# Minibinder design against elongation factor P

The most distinctive residue of this site is a lysine set among glutamates, on a strand of elongation factor P from the Patescibacteria group. The binder was a helical miniprotein of 64 residues. Every structure here was computed, and every verdict on binding came from a prediction about the interface, with nothing measured.

Target sequence: MLSYSELKKGAIITINDQPYEIVEAQNTFKGRGHSYLQMKLKNLINGTVISKTAQPRDSFEEGEIEKQEATFIYNNKGKYVFSEKENPAKRFELEGSLIGDASKFLKAGETVTTVIFKDKIINIIVPIKVNLKVTEVPPGVKGDRAQSGNKSVTIETGVKINVPLFIKEGDIIEINTESGEYVRRINE

Starting binder: DPLVEEVLAMNDEQLRAYVRRRARNEEAMYAALRRLREARERSPRGRRAYRRFNRLYFAWKAEQ

That lysine, the target's Lys67, lay in a stretch running from Glu64 to Glu69. In the starting model, the binder's fourth helix followed this stretch. Its Arg47 and Arg51 formed salt bridges with Glu64, Tyr50 hydrogen-bonded to Glu66, Asn54 hydrogen-bonded to the Lys67 backbone, Phe58 lay across the strand, and Lys61 paired with Glu69. From the third helix, Tyr30 hydrogen-bonded to Glu69, while Glu26, Arg37 and Arg40 paired with the target's Lys85, Glu86 and Glu66, respectively.

All mutations were in the binder. Each design was made from, and compared with, the best one so far, called the baseline.

1. A59D ranked higher than the starting binder and became the baseline. Position 59, on the fourth helix, made no lasting contact with the target as either alanine or aspartate, so the contacts did not explain the gain.

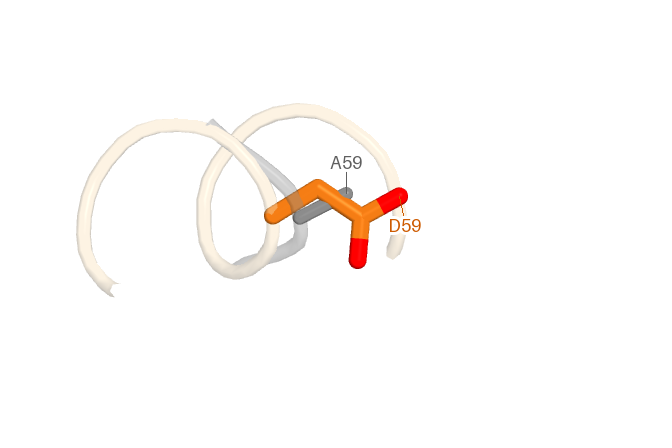
The A59D mutation, with no target residue near enough to draw; close-ups show the old side chain in gray, the new one in orange and target residues in blue. Each close-up shows one of several predicted models, with close polar atoms joined by dashes; only those that persist from model to model count as bonds in the text.

2. R51F+F58Y was expected to help, and both mutations were carried forward. Phe51 gave up arginine's salt bridge with the target's Glu64 but spread across Glu64, Ile65 and Glu66. Tyr58 covered the same residues as Phe58 had: Lys67, Gln68, Glu69 and Thr113. The wider contact at position 51 was a plausible source of the gain, since a ring can rest on the nonpolar stems of glutamates, but neither mutation was tested alone.

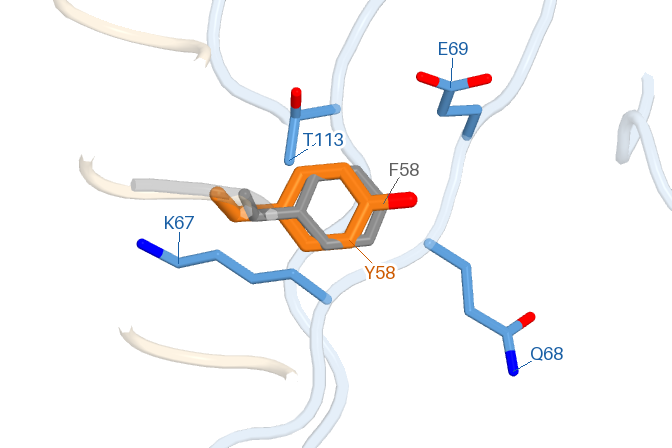
F58Y beside the target's Lys67, Gln68, Glu69 and Thr113.

3. N54I ranked far lower than the baseline. Isoleucine still touched the target's Glu66 and Lys67, but it had no amide to hydrogen-bond with the Lys67 backbone. The binder's Tyr30 also lost its hydrogen bond to Glu69, and Tyr58 lost touch with Gln68. New salt bridges from the binder's Arg48 to Glu6 and Glu62 did not compensate, which suggested that the backbone bond helped hold the helix in register.

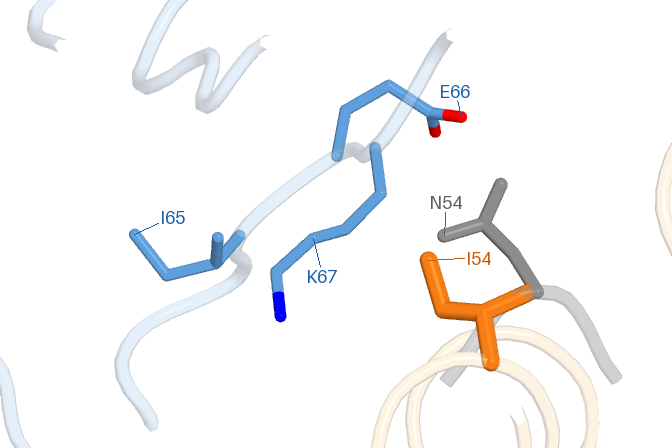
N54I with the target's Ile65, Glu66 and Lys67.

4. F51L+Y58F left the ranking about level, and the baseline stayed. Leu51 reached only the target's Glu64, while Phe58 kept the contacts of tyrosine. Unless the mutations offset each other, neither the hydroxyl at position 58 nor the full reach of the ring at position 51 was essential.

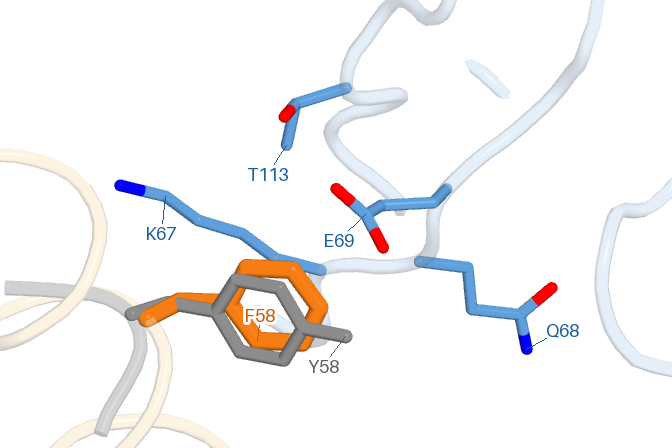
Y58F next to the target's Lys67, Gln68, Glu69 and Thr113.

5. N54F+Y58R was expected to hurt badly. The binder could not be placed reliably on the target, so there were no new contacts to interpret. Phenylalanine removed the amide that had bonded to the Lys67 backbone, and arginine replaced the ring lying over that lysine with a like charge. Either could have been responsible.

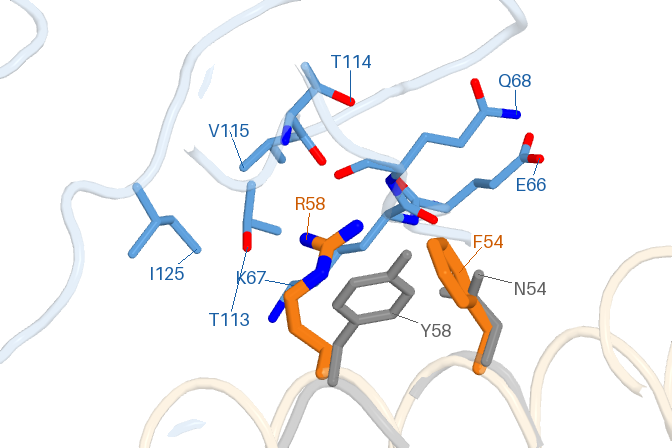
Y58R+N54F laid onto the baseline's pose, with target residues including Glu66, Lys67, Gln68 and Thr113.

6. With R55N, the design ranked much lower. Arg55 had held no persistent contact, whereas Asn55 rested against the target's Lys67 and hydrogen-bonded to the backbone of Ile65 and Lys67. The binder's Asp59 also gained a salt bridge with Lys67, and Ala62 a backbone hydrogen bond with Ile128. Tyr58 did lose contact with Thr113, but the contacts offered no clear reason for so large a drop. Extra hydrogen bonds in a model did not guarantee a better rank.

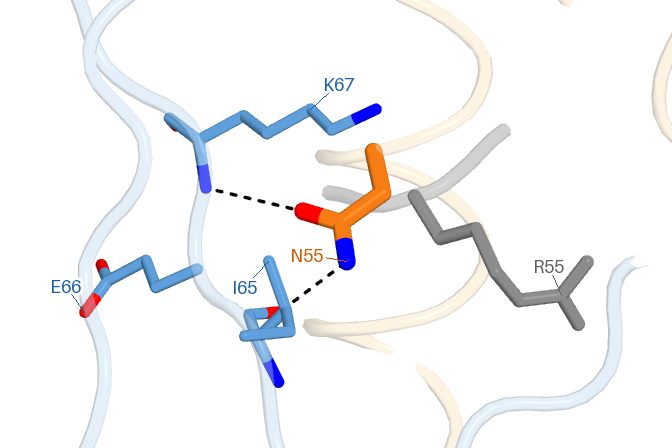
R55N alongside the target's Ile65, Glu66 and Lys67.

7. N54Y fell far down the ranking. Where asparagine had fitted against the target's Glu66 and Lys67, tyrosine left the binder without a dependable placement. This single mutation showed that a ring at position 54 was enough to unsettle the model. Although tyrosine can form hydrogen bonds, its hydroxyl probably sat too far out to replace the short amide.

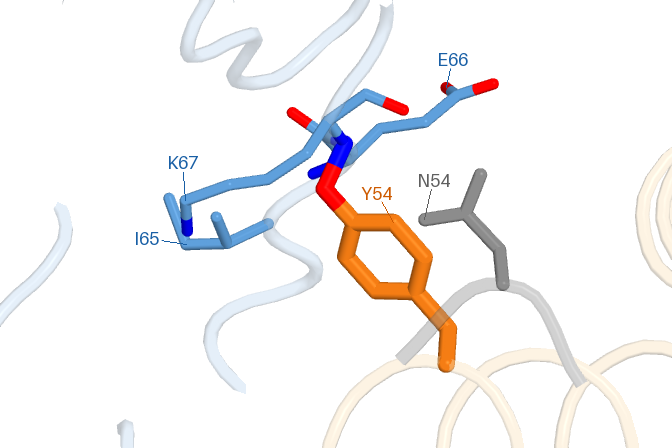
N54Y near the target's Ile65, Glu66 and Lys67.

8. R47L was expected to hurt. Arg47, early in the fourth helix, had formed a salt bridge with the target's Glu64, and the shorter, uncharged leucine only grazed that residue. With Phe51 in place, Arg47 had been the remaining charge partner of Glu64, which may explain the cost.

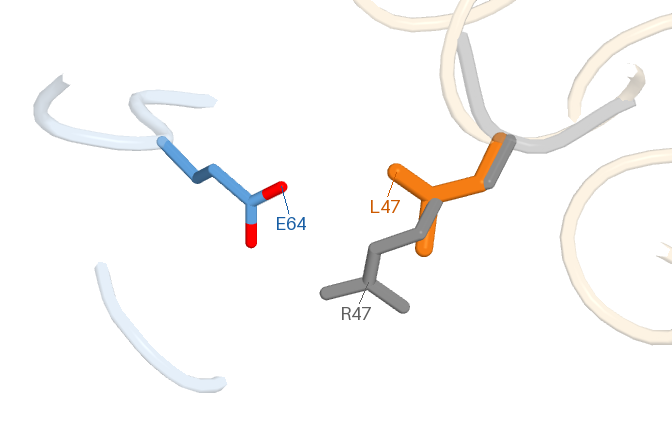
R47L and the target's Glu64.

9. F51H+A62G ranked below the baseline. His51 gained a hydrogen bond to the target's Glu64 and still leaned on it, but lost Ile65 and Glu66. Position 62 merely brushed Ile128 before and after. Leucine's reach had narrowed similarly in design 4 without a net penalty, so lost coverage was an incomplete explanation. Histidine's polarity or glycine's tendency to loosen a helix could have contributed.

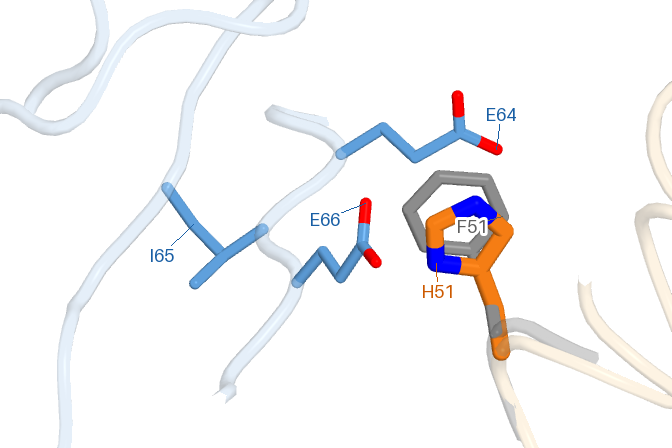
F51H beside the target's Glu64, Ile65 and Glu66.

10. Y30F was expected to make little difference and was not kept. Removing the hydroxyl from this third-helix residue ended its hydrogen bond to the target's Glu69, and the ring only skimmed Glu69 and Glu86. The bond appeared dispensable, perhaps because the binder's Lys61 also paired with Glu69.

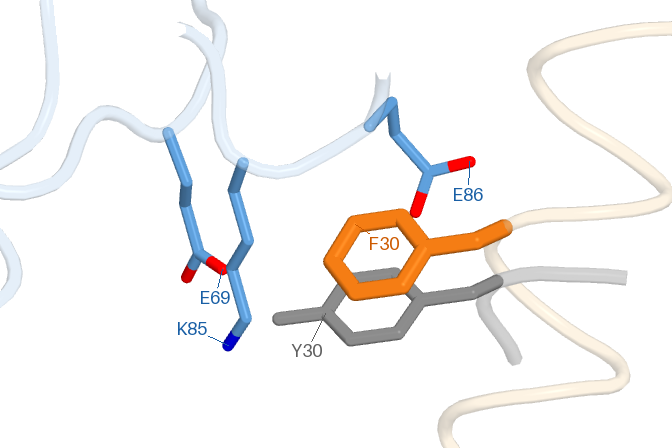
Y30F among the target's Glu69, Lys85 and Glu86.

11. R47K ranked about the same as the baseline, which retained its arginine. Lysine preserved the salt bridge with the target's Glu64. Set beside R47L, this suggested that the position needed a long, positively charged side chain, and that either basic residue would serve.

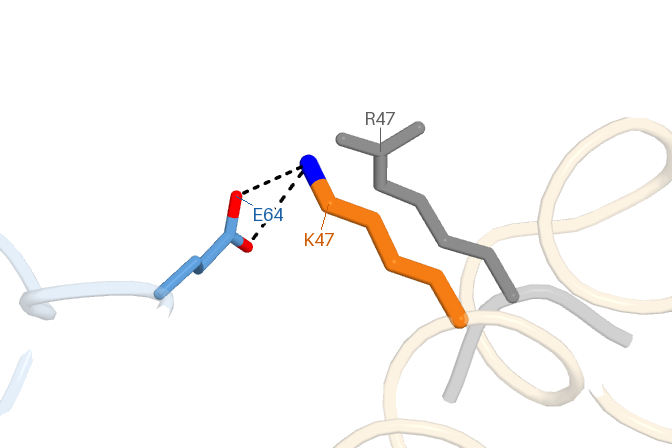
R47K facing the target's Glu64.

12. Y30G+Y58W+K61R was expected to hurt a great deal. Gly30 lost the hold that tyrosine had on the target's Glu69. Trp58 kept the old ring's contacts and added a hydrogen bond to the Lys67 backbone, and Arg61 maintained the salt bridge with Glu69. The binder's Asn54, however, no longer nestled against Lys67. Glycine may have weakened the third helix, or tryptophan may have crowded Asn54, but the combination could not separate these effects.

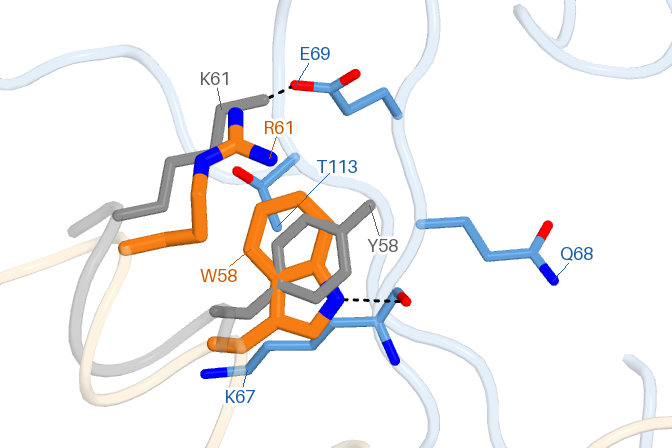
Y58W+K61R with the target's Lys67, Gln68, Glu69 and Thr113.

13. F51L+Y58V+K61R produced no clear change in rank, and the baseline stood. The binder shifted on the target, with Leu51 touching Glu64 and Glu66, Val58 touching only Lys67, and Arg61 pairing with Glu69 while nearing the like charge of Lys85. Tyr30 lost its hydrogen bond to Glu69, and Asn54 its snug fit against Lys67. Meanwhile the binder's Arg48 paired with Glu6 and Glu62, and Arg55 met Ile12. These gains may have offset the losses, so valine could not be assumed to replace a ring in the original pose.

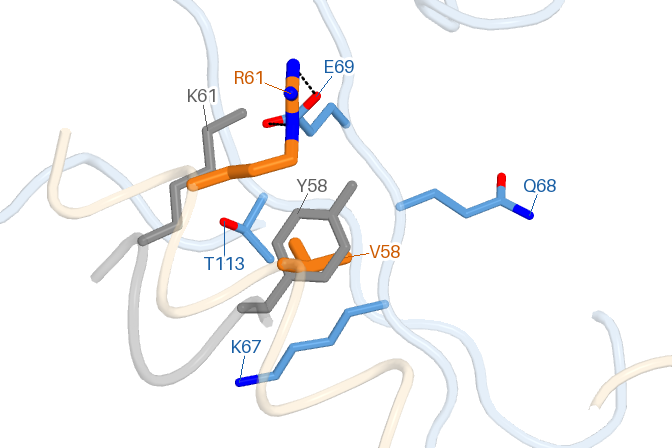
Y58V+K61R by the target's Lys67, Gln68, Glu69 and Thr113.

14. R47L+F51Y ranked well below the baseline, a large drop. Leu47 again lost the salt bridge with the target's Glu64, while Tyr51 covered Glu64, Ile65 and Glu66 just as phenylalanine had. The drop exceeded that of R47L alone, implying that the added hydroxyl was unfavorable in this setting, although the contacts did not show why.

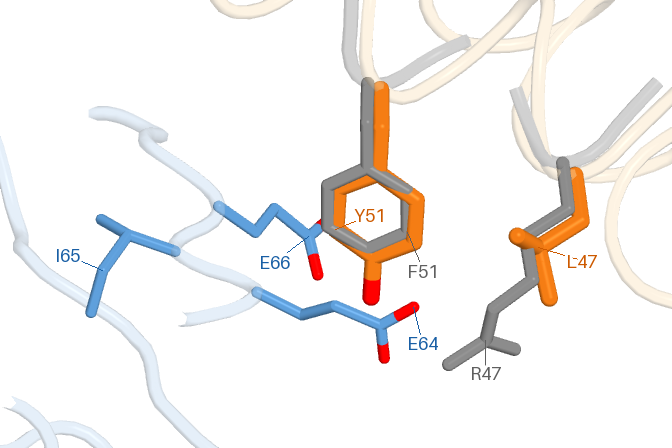
F51Y+R47L against the target's Glu64, Ile65 and Glu66.

15. For F51R+N54H, the prediction was severe harm. No trustworthy arrangement of the complex emerged. Arginine at position 51 had been compatible with the starting pose, so suspicion fell mainly on histidine, which replaced the amide bonded to the target's Lys67 backbone. That reading agreed with the other substitutions at position 54, though histidine was not tested alone.

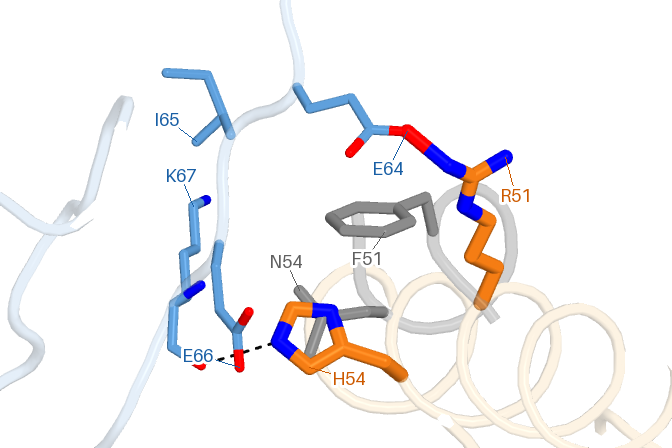
N54H+F51R with the target's Glu64, Ile65, Glu66 and Lys67.

16. A9S+E41D+L56A ranked higher and became the baseline. These positions, on the first, third and fourth helices, had no sustained contact with the target before or after. An indirect effect on the binder's fold was possible, but the contacts did not account for the gain, and no single mutation could be credited.

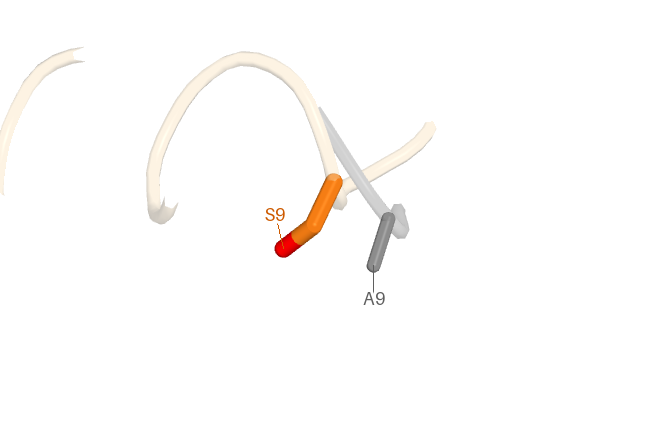
A9S, with no target residue close enough to appear.

Design 16 was the best overall. It carried A9S+E41D+R51F+L56A+F58Y+A59D and ranked far higher than the starting binder, with a confidently predicted interface. Only the mutations at positions 51 and 58 directly contacted the target.

Final binder: DPLVEEVLSMNDEQLRAYVRRRARNEEAMYAALRRLREARDRSPRGRRAYFRFNRAYYDWKAEQ

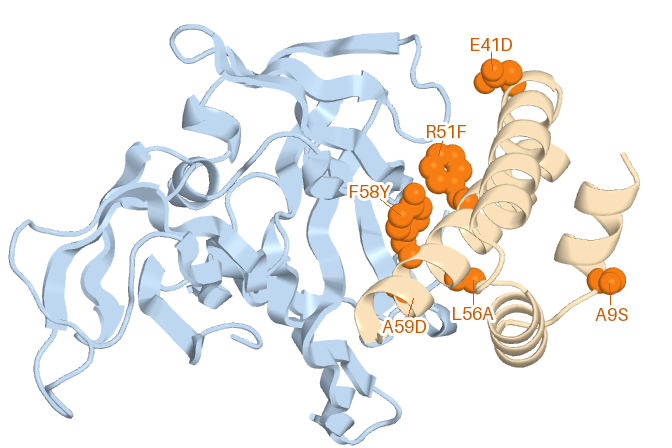
The final complex, with the target in pale blue, the binder in pale orange and side chains that differ from the start as orange spheres.

Against this target, the predictions favored a helix laid along Glu64 to Glu69, with the binder's Asn54 hydrogen-bonded to the Lys67 backbone. Every design that replaced this asparagine ranked far lower. They also favored arginine or lysine at position 47 to meet Glu64, phenylalanine or possibly leucine at position 51, and tyrosine or phenylalanine at position 58 over Lys67 to Glu69 and Thr113. Arginine was preferred to asparagine at position 55, and in the final model it reached the backbone of the target's Gly10. Position 30 accepted either tyrosine or phenylalanine, and position 61 kept its salt bridge with Glu69 as lysine or arginine. The binder's Glu26, Arg37, Arg40 and Tyr50 supplied further polar contacts but were never varied.

The predictions argued most clearly against branched or ring-shaped side chains at position 54, loss of the charge at position 47, and asparagine at position 55. Polar rings at position 51, arginine or tryptophan at position 58, and glycine at positions 30 or 62 were also suspect, though these appeared only in combinations.